The surface this binder covers is a patch of beta strands bordered by loops, with a short helical stretch and the target's C-terminal tail also within reach. It offers nonpolar side chains to lean against, mixed with polar and charged groups. The target is an aldehyde-activating protein from Pseudomonadota, or possibly one domain of it, and the binder is a 63-residue minibinder made of two helices joined by a loop. All the structures and binding outcomes here are computed; none comes from an experiment.

The target sequence: MAGVTALRLSPFPSTRLNAGRISKERDMIKGSCACGAVRVEIDGTPQVLSYCHCSRCRKTAGAAAAFLIGKGSDVRVTAGQDAIKSFSPEGAVYGRFFCGECGSALGDLGLKEGSYAITASILDEDPGLRPAGHIFTGSKPDWYEICDGLDQYEGDFPSQS

The starting binder: NELERLLRQKRELIEQYKETLAQIEEVRGKDPYLLNALLMLKRQYEKDIKEVERMIAASRAAQ

A model of the two together, with the target as the first chain:
């Protein structure tokens, strides 16, 4: 069988620039689970998009788990509150919410810690951001390759002033 | 032209960087996980600005 794979490579590294934009219109960002029972809205500017490779994120949200992060006060559950289940193991900073009907990972809706970390997989529209990087790559499985050229941190971002 | 595009891109990156700096100060001491995520974003903007400055310098040298 003849291969017809076309590999398009930019001769310039423009794809390395994280020029992602947050909409100036402050559009509400909508999200929903796979079955549609749970719906959420983010009314405010999301601040960060990032990948987490820790085993808890991988097991609850899949690899590579991307999270939209911002102020928990910006998030509302607009449908399906009763269908939402959660898993919060001892010592976890973020809860792991999911739809009890279809299993879709929702992330942390901001109910516990003052910030949200919503799985990007449930977003129904482009949040206007590019990912800032990859954390906890020390736990990344070997079968998953990071090919986007973004910075990789073995643990959390080292918050050094 | 390419130089004008790059200069526009740099201005946009700096605007976003300044907004990120303001967000960092708003959450400092209040929300350590959001702060940490914003610090990672700040680093990424710094790298992007540095790269676009390199591209601008190369574009000017080619003229």
């Amino acid at each position: 069988m003849a291969g017809v794979t076309a590999l398009r490579l930019s001769p310039f590294p423009s794809t390395r620039l994280n020029a992602g934009r947050i909409s100036k219109e402050r559009d509400m960002i909508k999200g929903s689970c796979a079955c549609g029972a749970v719906r959420v809205e983010i009314d405010g500017t999301p601040q960060v998009l990032s990948y987490c490779h820790c085993s808890r994120c991988r097991k609850t949200a899949g690899a590579a788990a991307a999270f939209l992060i911002g102020k928990g006060s910006d998030v509302r559950v607009t449908a399906g509150q009763d269908a939402i289940k959660s898993f919060s193991p001892e010592g976890a900073v973020y809860g792991r919410f999911f739809c009890g009907e279809c299993g879709s990972a929702l992330g942390d809706l901001g109910l516990k810690e003052g910030s949200y970390a919503i799985t990007a997989s449930i977003l129904d529209e482009d949040p206007g951001l590019r990912p800032a990087g990859h954390i906890f790559t020390g736990s990344k499985p070997d079968w998953y390759e990071i090919c986007d050229g973004l910075d990789q941190y073995e643990g959390d971002f080292p918050s050094q002033s | 032209n390419e130089l004008e595009r790059l200069l526009r891109q740099k201005r946009e990156l700096i605007e976003q960087y300044k907004e990120t700096l303001a967000q960092i100060e708003e959450v400092r001491g209040k929300d350590p996980y959001l702060l940490n995520a914003l610090l990672m974003l700040k680093r990424q903007y710094e790298k992007d600005i540095k790269e676009v400055e390199r591209m601008i310098a190369a574009s000017r040298a080619a003229q």

At the start, the binder's second helix makes most of the contacts. Each trial alters the working design, meaning the best design so far, and is judged against it.

What happens on changing the binder's leucine 38 to valine and leucine 41 to tyrosine? Predicted affinity falls, and both leucines stay. They sit on the second helix and share the target's Val48, with Leu38 also reaching target Gln47 and Leu41 reaching target Ala132. The variant cannot be placed reliably on the target. Valine may be too short or tyrosine too bulky, but their effects cannot be separated.

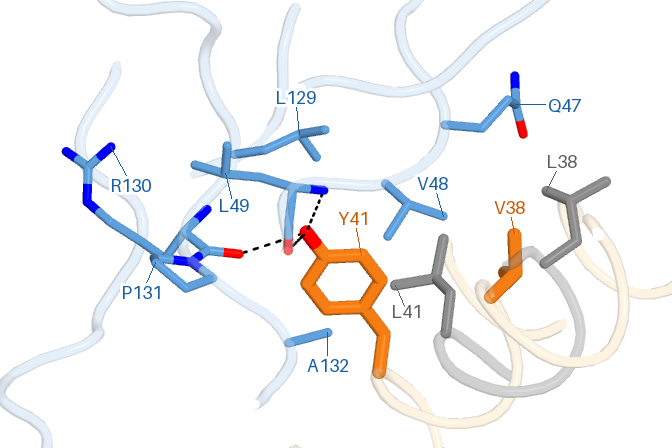
Leucine 38 to valine and leucine 41 to tyrosine, with old side chains in gray, new ones in orange, and target residues including Gln47, Val48 and Ala132 in blue. These views use one predicted model apiece and draw its polar contacts as dashes; the discussion ignores those that don't recur across predictions.

How does methionine 40 to tyrosine fare? It is predicted to destabilize the complex severely and is dropped. From the second helix, Met40 nestles among the target's Ala132, Gly133, Ile135, Tyr153 and Phe157. No trustworthy bound structure emerges with tyrosine. A reasonable inference is that flexible methionine can bend to fit a space that a rigid ring cannot.

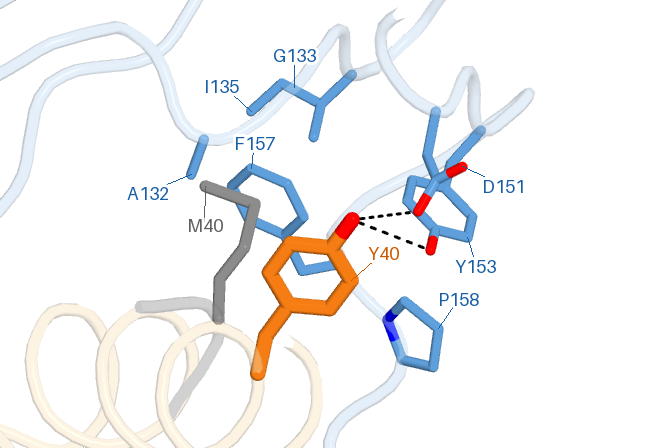
Methionine 40 to tyrosine, with target residues including Ala132, Ile135, Tyr153 and Phe157.

What about glutamate 12 to asparagine, on the first helix? Predicted affinity is essentially unchanged, and Glu12 remains. Neither side chain makes a lasting contact with the target, which probably explains why removing the negative charge matters so little.

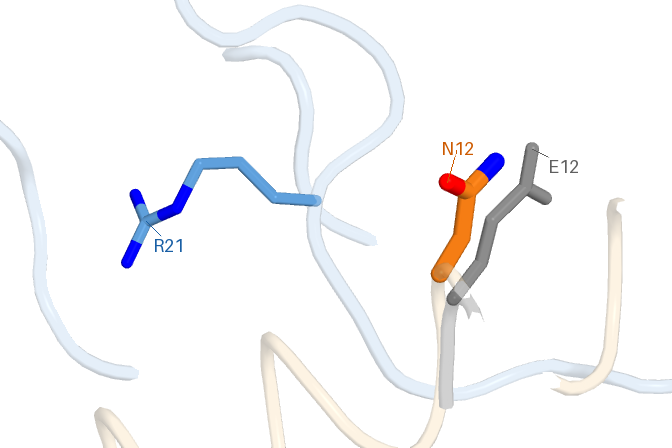
Glutamate 12 to asparagine, shown with the target's Arg21.

What does asparagine 36 to methionine do? Predicted affinity falls steeply, so the substitution is set aside. Asn36, early in the second helix, hydrogen bonds to Asp156, Ser159 and the backbone of Phe157 in the target's tail. The variant's position is uncertain, but methionine is longer and has no amide group, so it plausibly loses both the fit and the polar bonds.

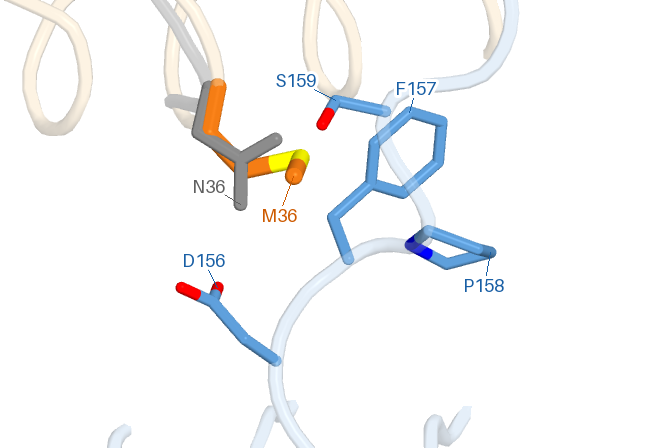
Asparagine 36 to methionine, laid onto the earlier design's pose beside the target's Asp156, Phe157, Pro158 and Ser159.

And asparagine 36 to isoleucine? This is predicted to destabilize the complex, and Asn36 stays. The binder shifts, with Ile36 meeting the target's Ile135 instead of bonding to the tail. Binder Asp31 gains a hydrogen bond to target Ser115, and binder Tyr33 bonds to target Arg96 and Asp108. Meanwhile, the binder's Gln23 and Leu34 leave target Gln47, and its Glu26 loses a salt bridge to target Lys71. The new bonds apparently do not repay the losses.

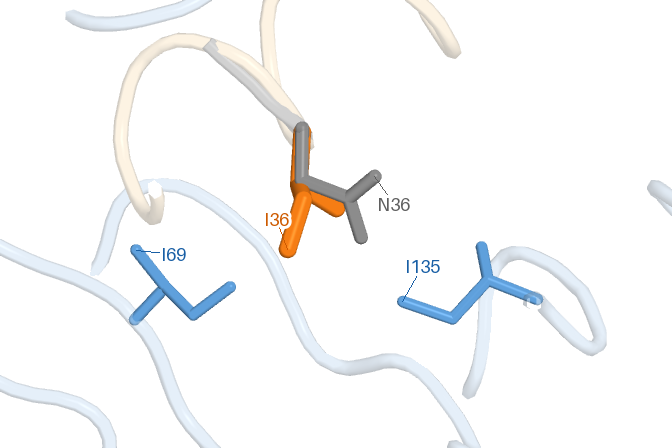
Asparagine 36 to isoleucine near the target's Ile69 and Ile135, with the old binder laid onto the new pose.

What comes of proline 32 to lysine? Predicted affinity rises, and Lys32 joins the working design. Neither residue, at the start of the second helix, holds a steady contact with the target, although binder Asn36 now fits closely against target Asp156. The contacts do not really explain the gain. Removing proline's ring might let the start of the helix settle differently.

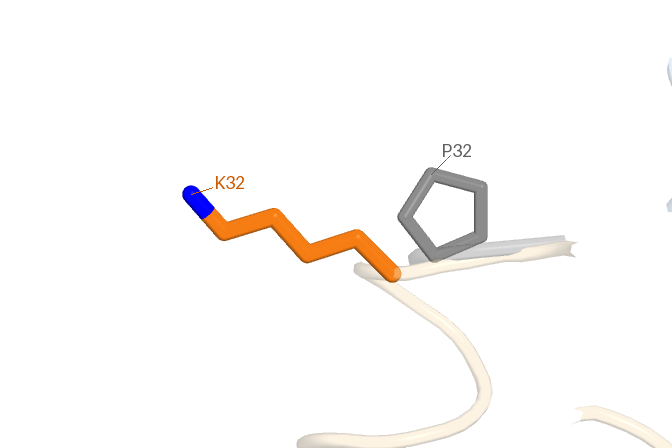
Proline 32 to lysine, with no target residue close enough to be drawn.

How does the complex respond to leucine 38 to proline? Predicted affinity falls sharply, and leucine is retained. Leu38 rests against the target's Val48, whereas the proline variant has no dependable placement. Proline lacks the backbone hydrogen needed for bonding within a helix, so it probably distorts the main binding helix as well as removing a nonpolar contact.

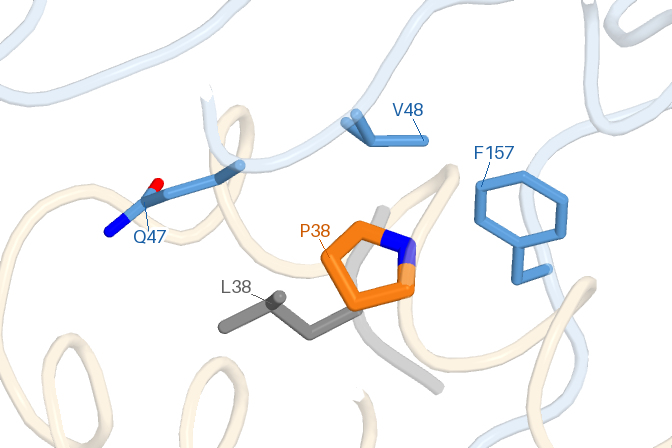
Leucine 38 to proline, with the target's Gln47, Val48 and Phe157.

Does leucine 34 to arginine make a difference? Predicted affinity holds about level, and Leu34 stays. This second-helix leucine touches the target's Gln47 and Ser115. Arginine hydrogen bonds to both and also lies along target Gly70 and Lys71. The cost of drawing a flexible, charged side chain out of water may cancel what those bonds contribute.

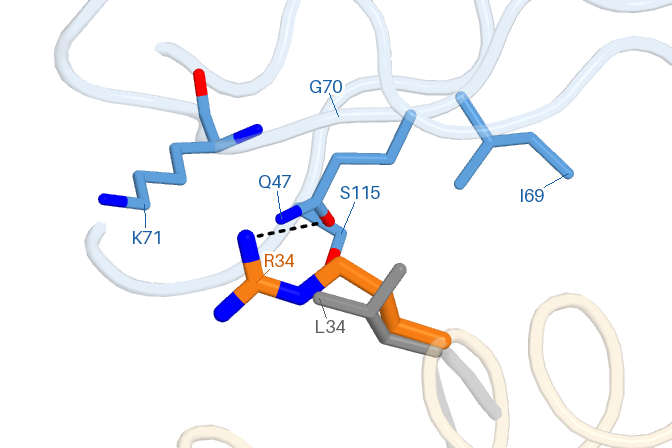
Leucine 34 to arginine among the target's Gln47, Ile69, Gly70, Lys71 and Ser115.

What if tyrosine 33 to valine is paired with valine 52 to leucine? The complex is predicted to be about as stable as before, and neither substitution is kept. Near the start of the second helix, Val33 preserves tyrosine's contact with the target's Tyr94. Farther along, Leu52 loses the contact Val52 makes with target Leu17. Both positions may be tolerant, or opposing effects may cancel.

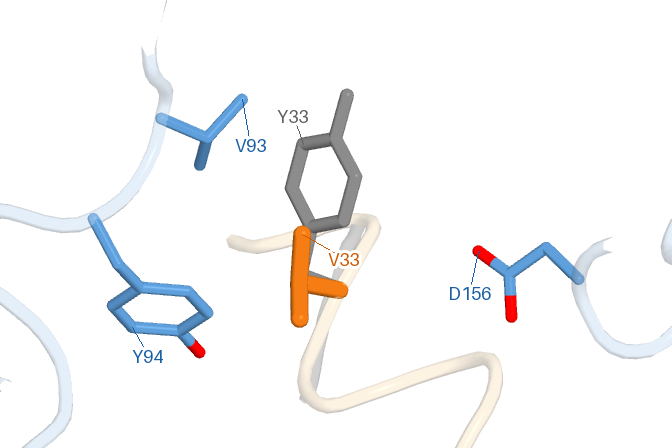
Tyrosine 33 to valine, with the target's Val93, Tyr94 and Asp156.

Where does arginine 5 to valine lead? Predicted affinity hardly moves, leaving the working design as it is. Arg5, early in the first helix, only grazes the target's Ser14, and valine finds no consistent partner. The binder does shift: its Gln9 meets target Leu17, its Leu34 meets target Ile69, and its Asp48 trades target Leu17 for Phe12. Different sets of contacts can thus give much the same prediction.

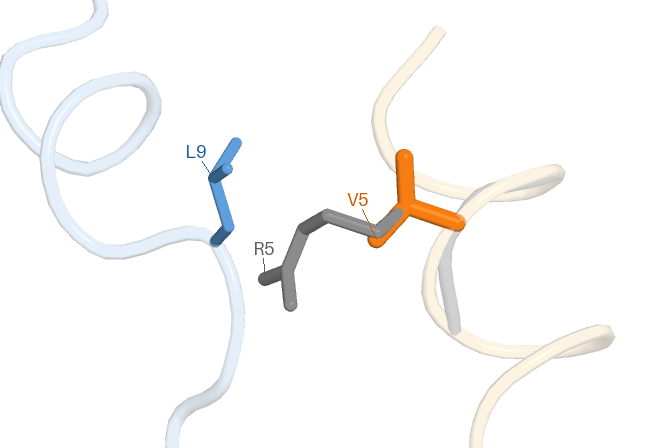
Arginine 5 to valine with the target's Leu9, the old binder laid onto the new pose.

What is the effect of aspartate 31 to proline, in the binder's loop? It is predicted to destabilize the complex greatly and is discarded. Asp31 hydrogen bonds to the target's Ser115, which proline's side chain cannot do. The variant's binding arrangement is unresolved, so the cause could be the missing bond, a constrained loop, or both.

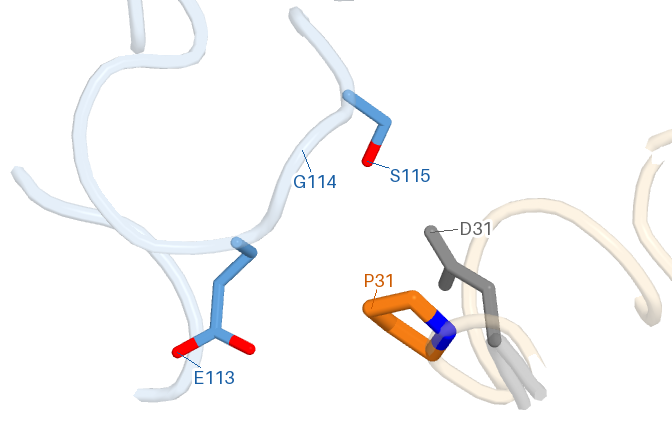
Aspartate 31 to proline beside the target's Glu113, Gly114 and Ser115.

How do tyrosine 33 to phenylalanine and leucine 39 to isoleucine fare together? Predicted affinity rises, and both enter the working design. Where Tyr33 leans on the target's Tyr94, Phe33 settles against target Ile69, Ala117 and Phe157. Binder position 39 moves its contacts along the target's tail, from Phe157 and Ser159 to Pro158 and Gln160.

Neighbors adjust as well. Binder Asn36 gives up target Asp156, hydrogen bond included, and presses against Phe157 and Pro158. Binder Leu34 gains target Gly70, while binder Met40 loses target Ile135. Shedding tyrosine's hydroxyl plausibly lets the ring occupy a more nonpolar spot, but neither substitution is tested alone, so the gain belongs to the pair.

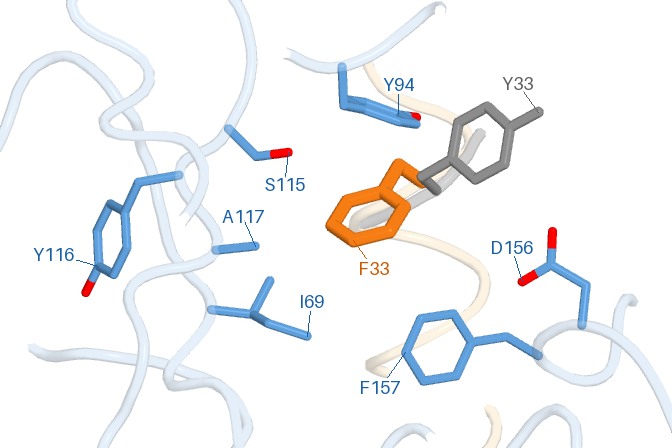
Tyrosine 33 to phenylalanine, with target residues including Ile69, Tyr94, Ala117 and Phe157.

What follows from arginine 28 to glutamate together with glutamine 44 to isoleucine? Predicted affinity falls a long way, and neither is carried forward. Either residue at loop position 28 just brushes the target's Gln160. On the second helix, Gln44 spans target Asn18, Ala132 and Leu150, of which Ile44 keeps only Ala132. Binder Asp31 gains target Gly114, but the binder's Leu38, Ile39 and Met40 lose target Val48, Pro158 and Gly133, respectively. This suggests a poorly seated helix, though the charge reversal and the branched side chain could each contribute.

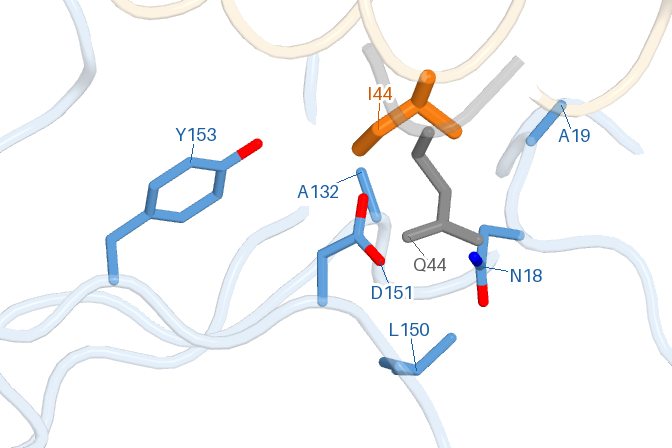
Glutamine 44 to isoleucine, with target residues including Asn18, Ala19, Ala132 and Leu150.

What about glutamine 23 to methionine, on the first helix? It is predicted to stabilize the complex and becomes part of the working design. Met23 keeps glutamine's contact with the target's Gln47 and adds target Lys71. Elsewhere, binder Asp31 picks up target Glu113, and binder Phe33 reaches target Leu111. Glutamine and lysine have hydrocarbon stems beneath their polar tips, and methionine may suit this spot by lying along them.

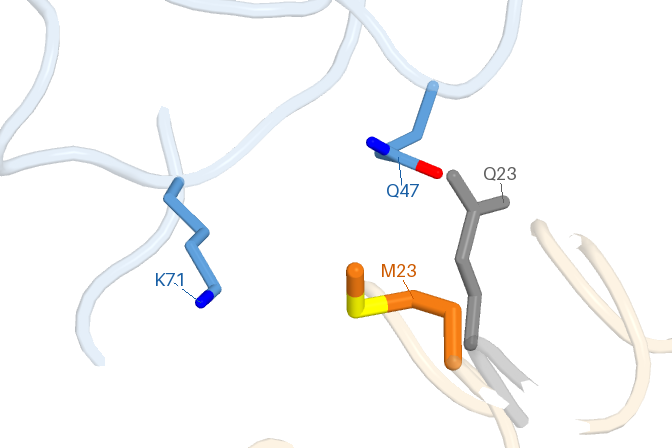
Glutamine 23 to methionine next to the target's Gln47 and Lys71.

How does isoleucine 39 to glutamate turn out? Predicted affinity falls, so Ile39 stays. Isoleucine touches the target's Pro158 and Gln160, while glutamate retains only Gln160. Binder Val52 gains target Leu17, but the binder's Asp31, Phe33 and Met40 lose target Glu113, Leu111 and Ser50, respectively. A charged group is probably a poorer partner than isoleucine for the nonpolar proline ring.

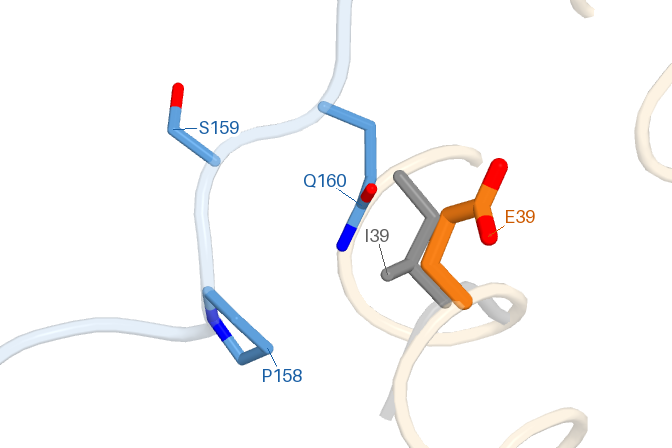
Isoleucine 39 to glutamate beside the target's Pro158, Ser159 and Gln160.

What happens with asparagine 36 to valine? The substitution is predicted to destabilize the complex heavily and is not kept. Asn36 now fits against the target's Phe157, Pro158 and Ser159, and no convincing placement emerges with valine. Valine is small, but it is nonpolar and branches next to the backbone, so size alone seems not to be the requirement.

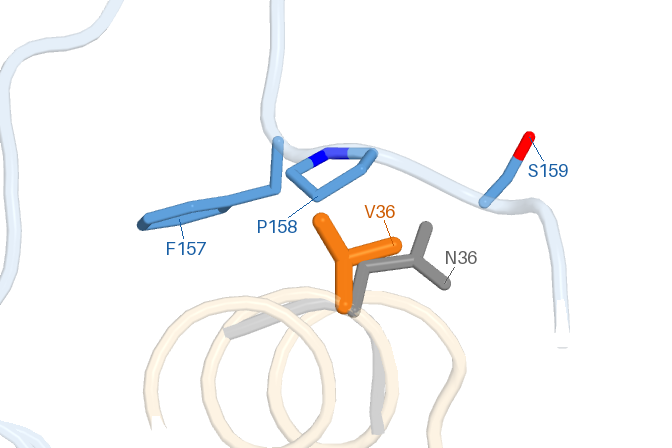
Asparagine 36 to valine, laid onto the earlier design's pose with the target's Phe157, Pro158 and Ser159.

What does alanine 37 to isoleucine do, one position along? Predicted affinity falls dramatically, and alanine remains. Its methyl group sits against the target's Val48 and Phe157. The variant's contacts cannot be assigned with confidence, but the helix likely passes too close to the target here to leave room for isoleucine.

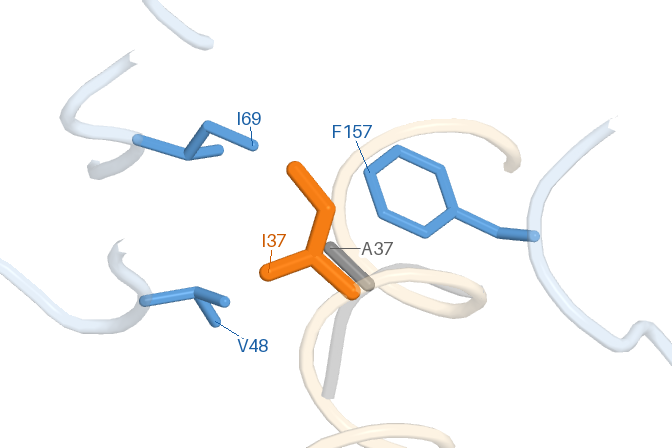
Alanine 37 to isoleucine, laid onto the earlier design's pose with the target's Val48, Ile69 and Phe157.

How does asparagine 36 to isoleucine behave in the current working design? This time predicted affinity falls steeply, and Asn36 is again retained. Asparagine lies along target Phe157, Pro158 and Ser159, while the variant, unlike its earlier counterpart, settles into no credible alternative position. The size of a substitution's effect appears to depend on the surrounding sequence.

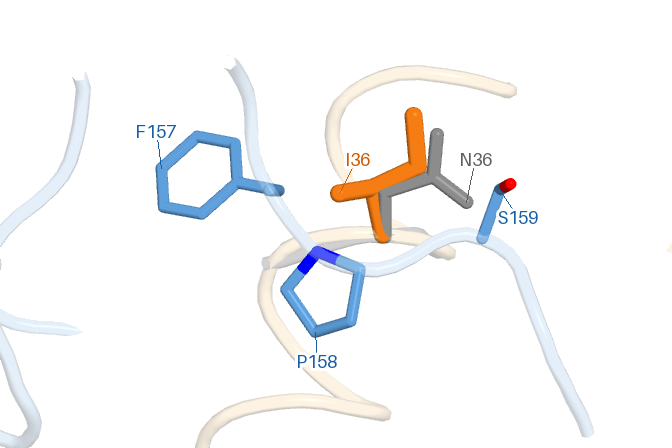
Asparagine 36 to isoleucine, laid onto the earlier design's pose beside the target's Phe157, Pro158 and Ser159.

What comes of valine 52 to isoleucine? Predicted affinity stays about the same, and Val52 is kept. Valine only skims the target's Leu17, and the larger isoleucine makes fuller contact, but binder Gln44 loses target Leu150. The two changes may offset each other, or both may matter little.

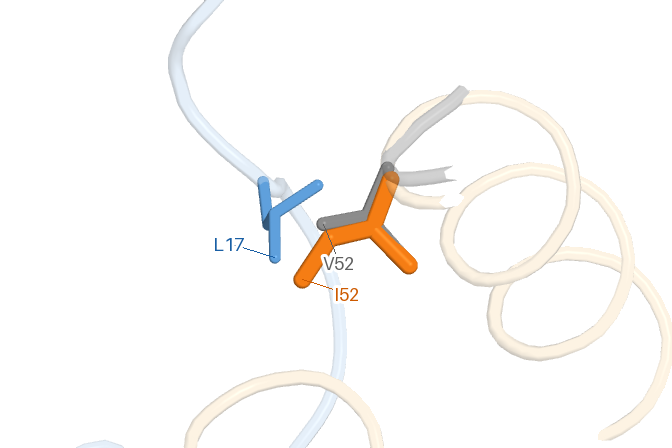
Valine 52 to isoleucine, with the target's Leu17.

The best design overall carries glutamine 23 to methionine, proline 32 to lysine, tyrosine 33 to phenylalanine and leucine 39 to isoleucine. Its predicted affinity is far above that of the start, and its interface is modelled with confidence.

Its sequence: NELERLLRQKRELIEQYKETLAMIEEVRGKDKFLLNALIMLKRQYEKDIKEVERMIAASRAAQ

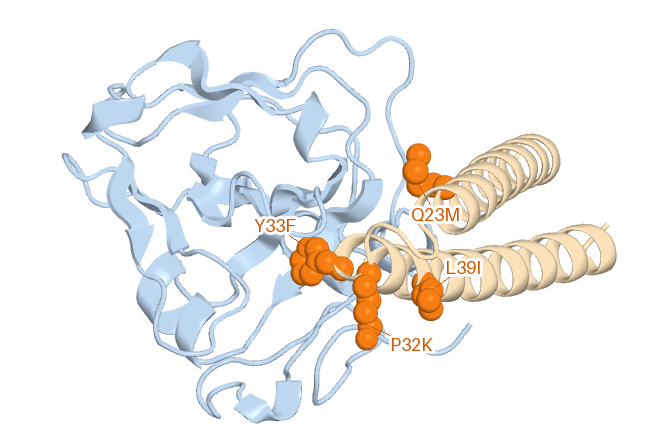
The whole final complex, with the target in pale blue, the binder in pale orange, and side chains that differ from the start as orange spheres.

For this target, the predictions favor an unbroken second helix with a closely fitted, mostly nonpolar face. That means flexible methionine at binder position 40 against target Ala132, Tyr153 and Phe157, small alanine at 37, and leucines at 38 and 41 over target Val48. Phenylalanine at 33 and isoleucine at 39 are favored as a pair, the ring reaching target Ile69 and Ala117 and the isoleucine meeting target Pro158. Amid these, position 36 favors compact, polar asparagine against the target's tail over every nonpolar replacement tried.

Around that core, the predictions favor methionine at binder position 23 and lysine over proline at 32. The best design also has a hydrogen bond from its Asp31 to target Ser115, and salt bridges from its Glu26 and Lys47 to target Lys71 and Asp151, though these bridges are not tested directly. Binder positions 5, 12, 34 and 52 tolerate the alternatives tried. The predictions argue against proline at 31 or 38, extra bulk at 37, tyrosine at 40 and negative charge at 39, as well as pairing valine at 38 with tyrosine at 41, or glutamate at 28 with isoleucine at 44.